Side-chain preferences of an antibody Fv modelled against TusA

TusA is a small sulfurtransferase that relays sulfur between proteins. The site addressed here combines two helical stretches with neighbouring loops, setting a hydrophobic patch among charged residues. All structures and binding changes described are computed, by a model that predicts and assesses interfaces, and none is measured.

The target sequence is: MSVVKPVLTVDVRGEMCPMPVLKTRQAITQINIGDVIEVLATDPASKSDLESWARKTGNKIVAVEEAETQAGVYRFLIQRLR

The starting Fv is: VH: EVQLVQSGAEVKKPGSSVKVSCKASGGTFNLYRISWVRQAPGQGLEWMGAIAPIVDLENYAQKFQGRVTITADESTSTAYMELSSLRSEDTAVYYCARQEPNRRYLAYWGQGTLVTVSS VL: NFMLTQPHSVSESPGKTVTISCTRSSGSIRSGPVQWYQQRPGSAPTTVIYENNKRPSGVPDRFSGSIDSSSNSASLTISGLKTEDEADYYCQSFDDSLSGEVFGGGTKLTVL

Co-folded model of the target and the binder:
């Protein structure tokens, strides 16, 4: 079982399009290539938006989780590849 | 204050394409999401797609995937919607509408552009 | 994929109260915030309710919105009806997976 440890958490819970992607883009410039960031979001659009953004920019979504103890929260782990 | 001004009405033949423009004034264009919504005569509102220029993302309704292209030119604060392979059922008023950041509603609407597709 | 269903028309007298329903076909009505738009003939839509129950600046407080989980629906309520309220009303919500925005079919409000 591999453990992915993010170096930074981007908390955009309560924010809506385009802010989750904008803040994720800003944060990813602050980490090294190969590093992983964690993104916490509640906007239902965030999954589709972050997947599209990662694909367009050549970065990788390593995991997407819905936390049952915090219903409506999506947790993304995104690895900077460029 | 904030205004969305669309290009004028067009008459098109089946099989052709149309490109409708939507010029925004009175704000920062590239921070907002611009949606395109059409309304056939006597019918309801139908979402076609949107662009968020600041993050360079566009989304399309499945019904229009492959036929619609939404673009933006930030230097002129103008969004565009191009619909190809036109048919008579594409006759409609086409609206652009701007979403506010961190708000889930289309706050400003253009005046609409009538596109008529006929032989 | 879900649909939003509205009655085709409603009517009521000036000064009275009308409620327009918006029922979500699948998934919870709470999964996406609901907006309401007013459209007068020949005009573009304008927002009267956003995020279930909030009013934009300039919209009178006789317009209100609510959510009912038991019927899986949203409602637009207009009290103190005025003849200028005669319009088409659309609910709208967001589909996170497939299409973006979903509009209801619209309701024609007649004020008699």
């Amino acid at each position: 079982m591999s453990v992915v440890k993010p170096v930074l958490t981007v908390d955009v819970r309560g924010e809506m399009c385009p802010m989750p992607v904008l803040k994720t883009r800003q944060a990813i410039t602050q980490i090294n290539i190969g590093d992983v960031i964690e993104v916490l979001a509640t906007d239902p659009a965030s999954k589709s938006d972050l997947e599209s953004w990662a694909r367009k920019t050549g970065n990788k979504i390593v995991a997407v989780e819905e936390a049952e103890t915090q219903a409506g929260v999506y947790r993304f782990l995104i690895q900077r590849l460029r | 204050e904030v205004q969305l001004v669309q290009s004028g009405a067009e008459v098109k033949k089946p099989g052709s394409s149309v490109k409708v423009s939507c010029k925004a004034s009175g704000g920062t264009f590239n921070l907002y999401r611009i949606s395109w919504v059409r309304q056939a005569p006597g019918q309801g509102l139908e979402w076609m797609g949107a662009i968020a220029p600041i993050v360079d993302l566009e989304n399309y309704a499945q019904k229009f995937q492959g036929r619609v292209t939404i673009t933006a030119d930030e230097s002129t604060s103008t969004a565009y919607m191009e619909l190809s392979s036109l048919r008579s059922e594409d006759t409609a008023v086409y609206y652009c509408a701007r979403q506010e950041p961190n708000r889930r509603y289309l706050a400003y609407w253009g005046q609409g552009t009538l596109v008529t597709v006929s032989s | 994929n879900f649909m939003l269903t509205q009655p085709h028309s409603v009517s009521e007298s000036p000064g009275k109260t009308v409620t327009i329903s918006c029922t979500r076909s699948s998934g919870s009505i709470r999964s996406g915030p609901v907006q309401w738009y007013q459209q007068r003939p020949g005009s573009a839509p304008t927002t009267v309710i956003y995020e279930n129950n909030k009013r934009p600046s300039g919209v009178p407080d006789r317009f209100s919105g609510s959510i009912d989980s038991s019927s899986n629906s949203a409602s637009l309520t207009i009290s103190g009806l005025k003849t200028e309220d005669e319009a088409d009303y659309y609910c709208q919500s967001f589909d996170d997976s497939l299409s973006g925005e979903v509009f209801g079919g619209g309701t024609k409000l007649t004020v008699l």

Numbering is sequential along each chain and follows no antibody scheme. Binder residues are marked VH or VL, and unmarked residues belong to TusA.

The first round makes the edit VH Arg103→Gln in CDR-H3, where the arginine only grazes Met16. Predicted engagement with the target remains about steady. Glutamine makes the same glancing contact, suggesting that the charge matters little, and the starting design remains the running best.

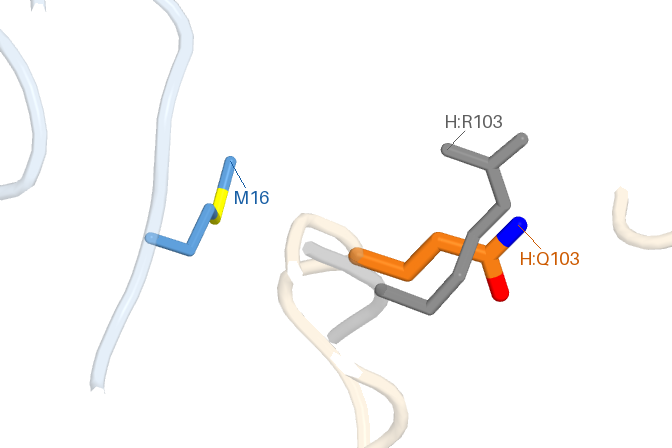
VH Arg103→Gln beside Met16, with the old side chain gray, the new one orange and the target blue. Throughout, dashed lines are the polar contacts of just the one model drawn; the description keeps to bonds found in a majority of the models.

Round two tries VH Val55→Asp in CDR-H2, where valine rests against Pro18, Val21 and Leu22. The edit is predicted to hurt binding greatly and is dropped. The variant cannot be placed reliably, plausibly because burying a carboxylate in this hydrophobic patch is costly.

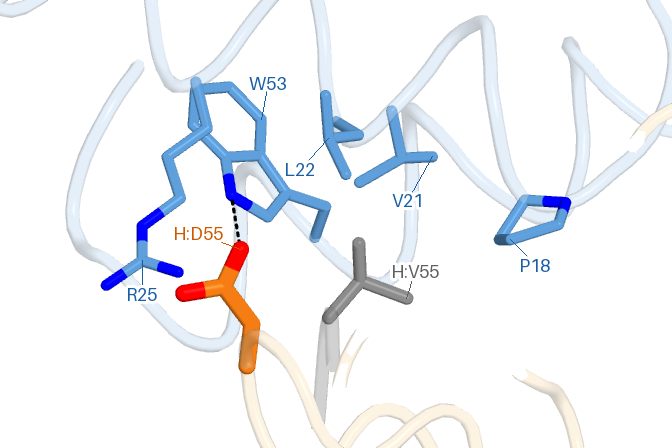
VH Val55→Asp with Pro18, Val21, Leu22, Arg25 and Trp53.

Round three combines VH Leu31→Trp/VH Asn102→Phe. The CDR-H1 leucine brushes Pro18, while the CDR-H3 asparagine lies against Glu15 and Met19 and hydrogen-bonds to the Met16 backbone. The modelled complex seems more loosely bound, and the pair is discarded. No dependable arrangement emerges. Phenylalanine cannot supply the asparagine's hydrogen bond, although either edit could be responsible.

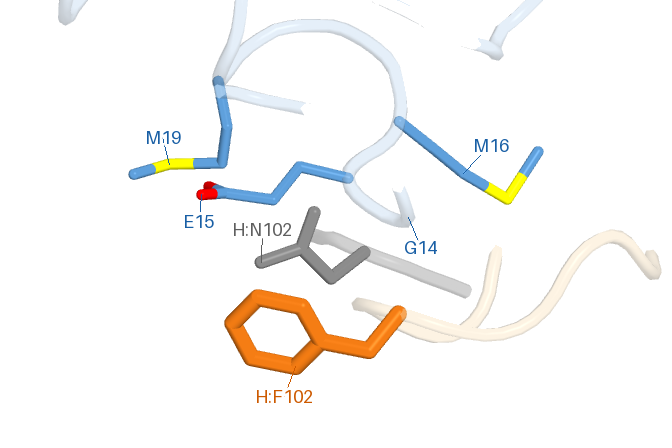
VH Asn102→Phe with Gly14, Glu15, Met16 and Met19.

Round four introduces VL Phe94→Tyr in CDR-L3, where phenylalanine contacts Ala45. The edit appears inconsequential for predicted binding and is not kept. Tyrosine finds no stable partner, and both the VH Ile54 backbone hydrogen bond to Arg25 and the VH Glu58 salt bridge to Lys56 disappear. These losses do not explain the level result.

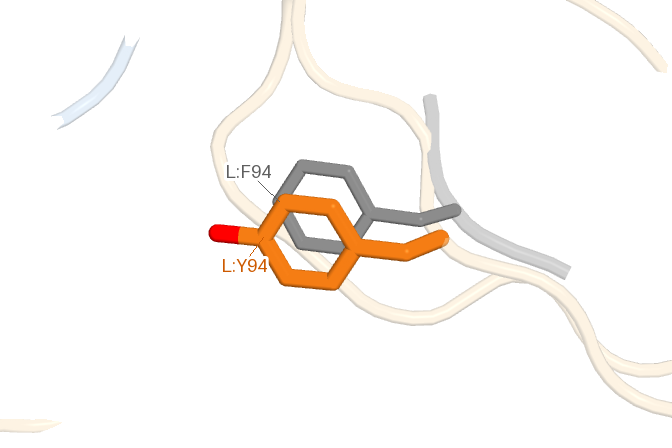
VL Phe94→Tyr, with the old binder laid onto the new pose and no target residue near enough to draw.

Round five places VH Val55→Trp at the contact with Pro18, Val21 and Leu22. This is expected to render the binder far less potent at binding than the running best, so valine stays. With no trustworthy placement, the likely explanation is that the indole, though hydrophobic, is too large.

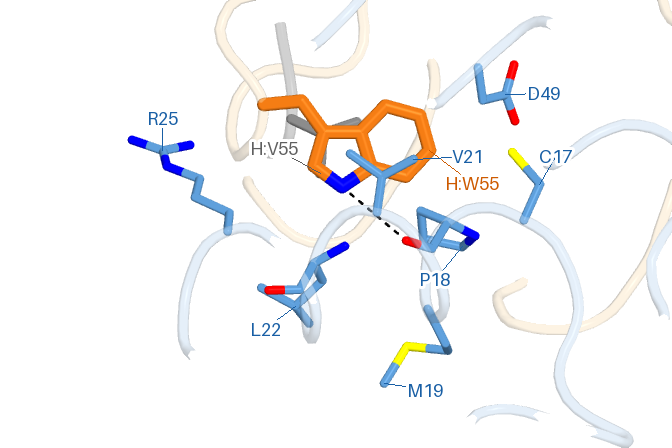
VH Val55→Trp amid target residues including Pro18, Val21, Leu22 and Arg25.

Round six pairs VH Phe29→Asp/VL Asp96→Thr. The CDR-H1 phenylalanine has no lasting target contact, while the CDR-L3 aspartate touches Pro44 and hydrogen-bonds to Tyr74. Carrying both edits, the Fv is predicted to be a far stronger binder and becomes the running best.

VH Asp29 also stays off the target, while VL Thr96 gives up the Tyr74 bond and packs against Pro44 and Ala45. Elsewhere, VH Tyr32 reaches Met19, VH Ala52 meets Pro18 and VH Asp56 forms a salt bridge with Lys56. VH Ile54 and VH Val55 ease away from Pro18, as does VL Phe94 from Ala45. Neutral threonine may suit the nonpolar Pro44 and Ala45 better than a carboxylate does, but the two edits' contributions cannot be separated.

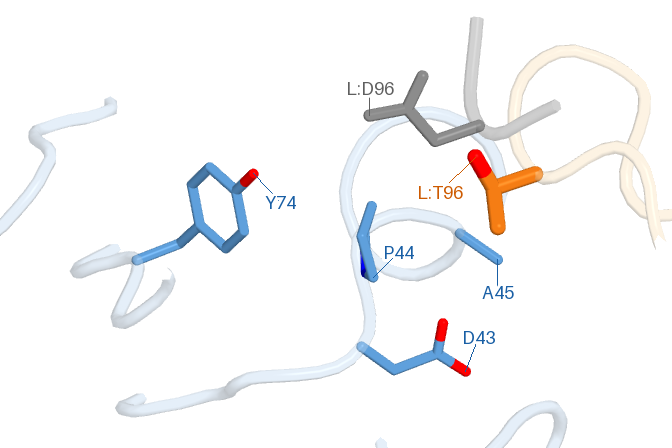
VL Asp96→Thr with Asp43, Pro44, Ala45 and Tyr74.

Round seven alters CDR-H3 with VH Gln99→Arg/VH Asn102→Ile. Glutamine hydrogen-bonds to the Cys17 backbone, and asparagine to the Met16 backbone while touching Glu15. Computed engagement fades sharply, and neither edit is retained. The model settles on no clear binding mode, perhaps because the original amides fit this loop's backbone in a way the new pair cannot.

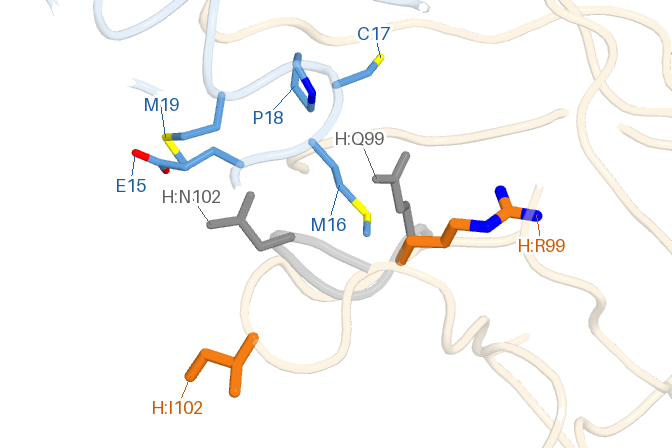
VH Gln99→Arg/VH Asn102→Ile laid onto the earlier design's pose, with Glu15 through Met19.

Round eight tests VH Val55→Phe, with valine now touching Val21 and Leu22. In the model this seems to hurt binding severely, and it is rejected. The variant's position is uncertain, but as with tryptophan, an aromatic ring probably overfills the space.

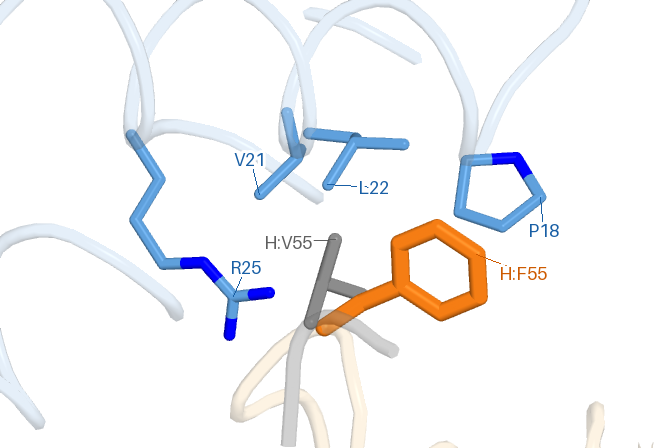
VH Val55→Phe with Pro18, Val21, Leu22 and Arg25.

Round nine makes VH Tyr32→Asn in CDR-H1, where the ring covers Pro18 and Met19. The predicted complex seems much more loosely bound, so tyrosine stays. Asparagine only skims Cys17 and Pro18. The contacts of VH Ala52 with Pro18 and VL Thr96 with Ala45 vanish along with the VH Asp56 salt bridge, although VH Ile54 regains Pro18 and VL Phe94 regains Ala45. A small amide presumably cannot replace the ring's broad packing surface.

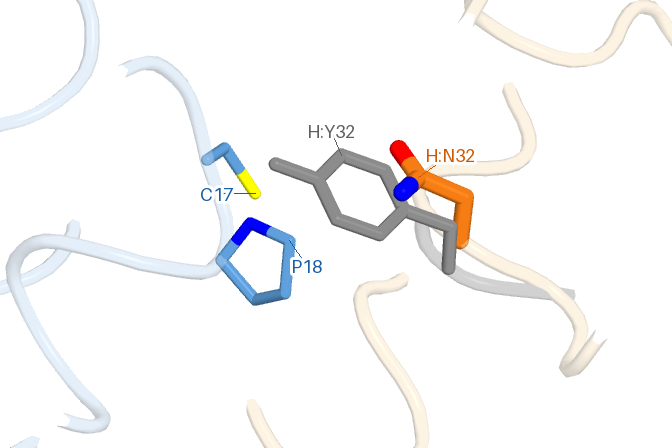
VH Tyr32→Asn with Cys17 and Pro18, the old binder laid onto the new pose.

Round ten joins VH Asp29→Ser/VH Arg103→Gly, replacing one residue without stable target contact and another that grazes Met16. The pair appears detrimental to predicted binding and is set aside. Contacts at both positions are unchanged, yet the Fv shifts. VH Arg33 meets Cys17, and VH Ile54 and VH Val55 take over from VH Ala52 at Pro18, while VH Tyr32 loses Met19 and VH Asn102 loses its Met16 hydrogen bond. Glycine may loosen CDR-H3, though the serine could also contribute.

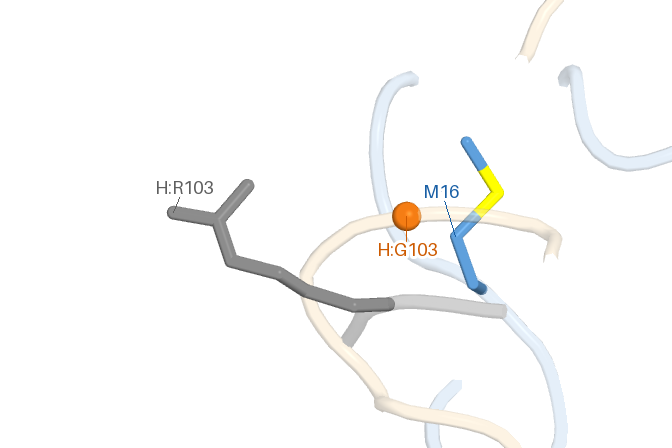
VH Arg103→Gly beside Met16.

Round eleven returns to VL Phe94→Tyr, with phenylalanine now only brushing Cys17 and Ala45. The edit is expected to make the binder more potent at binding, and it joins the running best. Tyrosine packs against Pro44 and Ala45, while VH Val55 gains Pro18, VL Pro33 gains Pro44 and VL Glu51 gains Met16. VL Thr96 releases Ala45, and VL Ser99 loses a hydrogen bond to Asp49. Since the same edit is neutral in round four, its value apparently depends on the background created in round six.

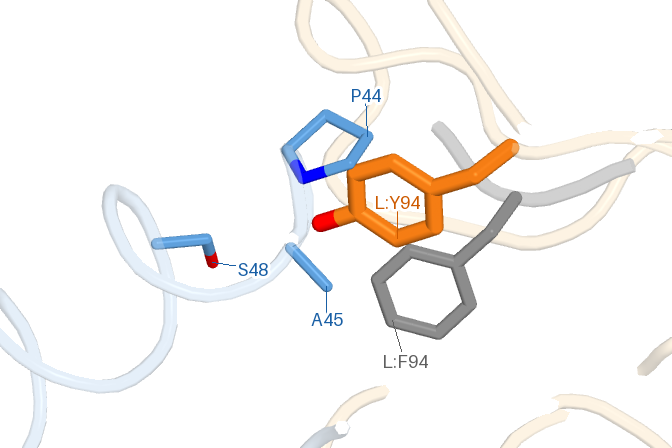
VL Phe94→Tyr with Pro44, Ala45 and Ser48, the old binder laid onto the new pose.

Round twelve tries VL Ser99→Tyr in CDR-L3, where serine hydrogen-bonds to Ser48. The variant is predicted to bind much like the running best and is not adopted. Tyrosine leans on Ser48, and VH Asn59 gains hydrogen bonds to Ser48, Asp49 and Ser52. These may simply offset the lost serine bond and the cost of displacing water.

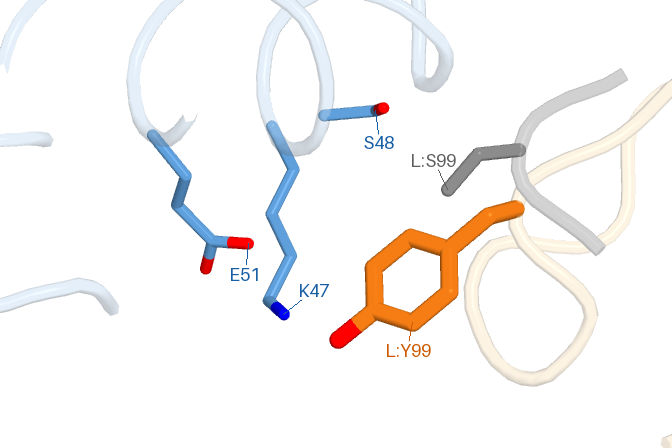
VL Ser99→Tyr with Lys47, Ser48 and Glu51 of TusA.

Round thirteen combines VH Leu57→Ile/VL Glu51→Thr. The CDR-H2 leucine contacts Val21, Asp49, Ser52 and Trp53, and the CDR-L2 glutamate touches Met16. Modelled engagement holds roughly steady, leaving the running best unchanged. Isoleucine keeps all but Val21, threonine has no lasting contact, and VH Asn102 leaves Glu15. New hydrogen bonds from VH Asn59 to Ser48 and Asp49 may compensate.

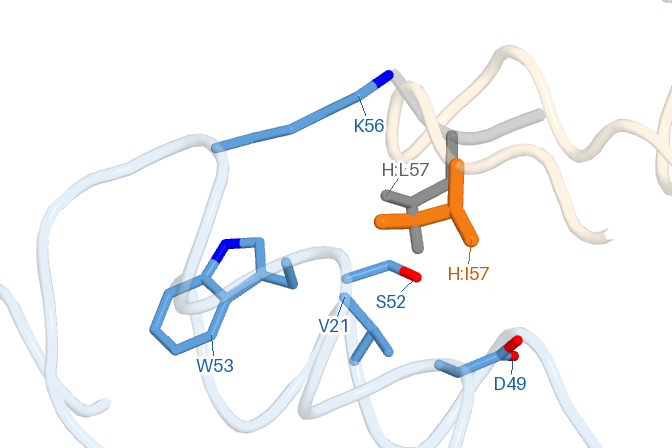
VH Leu57→Ile with Val21, Asp49, Ser52, Trp53 and Lys56.

Round fourteen repeats VH Val55→Trp, with valine again against Pro18, Val21 and Leu22. The edit seems to hurt computed binding badly and is discarded. No credible placement results, suggesting that the intervening edits have opened no room for an indole.

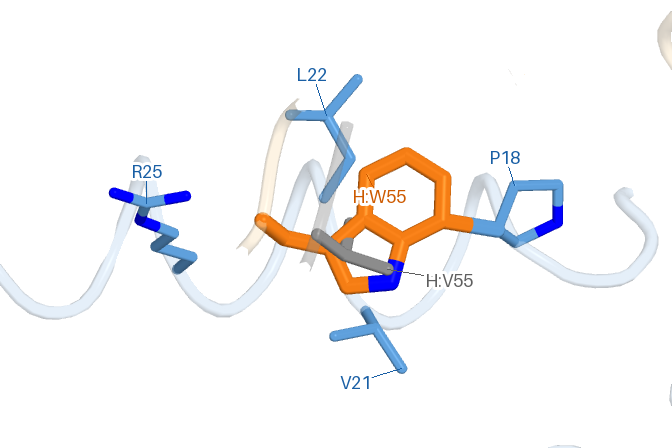
VH Val55→Trp with Pro18, Val21, Leu22 and Arg25.

Round fifteen applies VH Arg103→Gly/VL Tyr94→Phe, where arginine skims Met16 and tyrosine lies against Pro44 and Ala45. The modelled complex seems more loosely bound, and the pair is not kept. Both replacements preserve those contacts, but VH Asn102 loses its Glu15 packing and its Met16 hydrogen bond. That bond also disappears in round ten, which hints at glycine making the loop more flexible, although neither round isolates it.

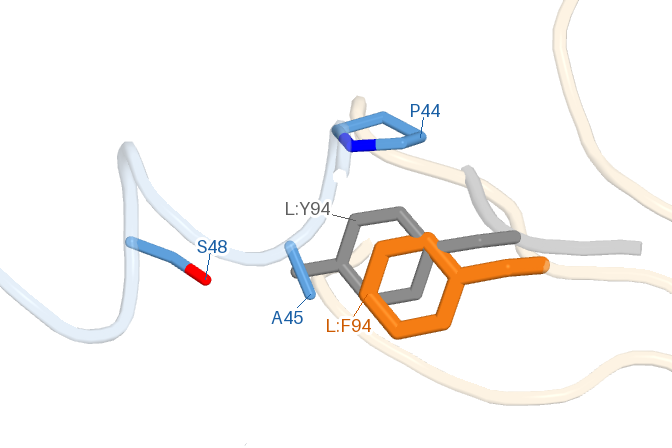
VL Tyr94→Phe with Pro44, Ala45 and Ser48.

The best design overall is that of round eleven, carrying VH Phe29→Asp/VL Phe94→Tyr/VL Asp96→Thr. It is predicted to bind far better than the starting Fv, with moderate confidence in the modelled interface.

Its sequence is: VH: EVQLVQSGAEVKKPGSSVKVSCKASGGTDNLYRISWVRQAPGQGLEWMGAIAPIVDLENYAQKFQGRVTITADESTSTAYMELSSLRSEDTAVYYCARQEPNRRYLAYWGQGTLVTVSS VL: NFMLTQPHSVSESPGKTVTISCTRSSGSIRSGPVQWYQQRPGSAPTTVIYENNKRPSGVPDRFSGSIDSSSNSASLTISGLKTEDEADYYCQSYDTSLSGEVFGGGTKLTVL

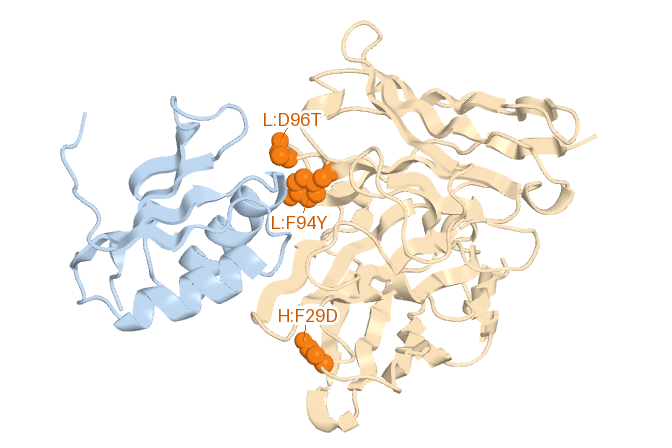
The final complex, with TusA pale blue, the binder pale orange and side chains that differ from the start as orange spheres.

The predictions favor a binder that fits closely over Pro18, Val21 and Leu22, with a compact hydrophobic valine at VH 55, an aromatic tyrosine at VH 32 and a branched aliphatic residue at VH 57. They favor keeping the amides of VH Gln99 and VH Asn102 against the Cys17 and Met16 backbone, while salt bridges from VH Arg104 to Asp43 and VH Glu58 to Lys56 remain untested supports. At Pro44 and Ala45 they prefer VL Tyr94 with neutral VL Thr96, in a background containing VH Asp29. They argue against aspartate or aromatic bulk at VH 55, a small polar residue at VH 32 and, on the weaker evidence of paired edits, replacing the CDR-H3 amides or placing glycine at VH 103.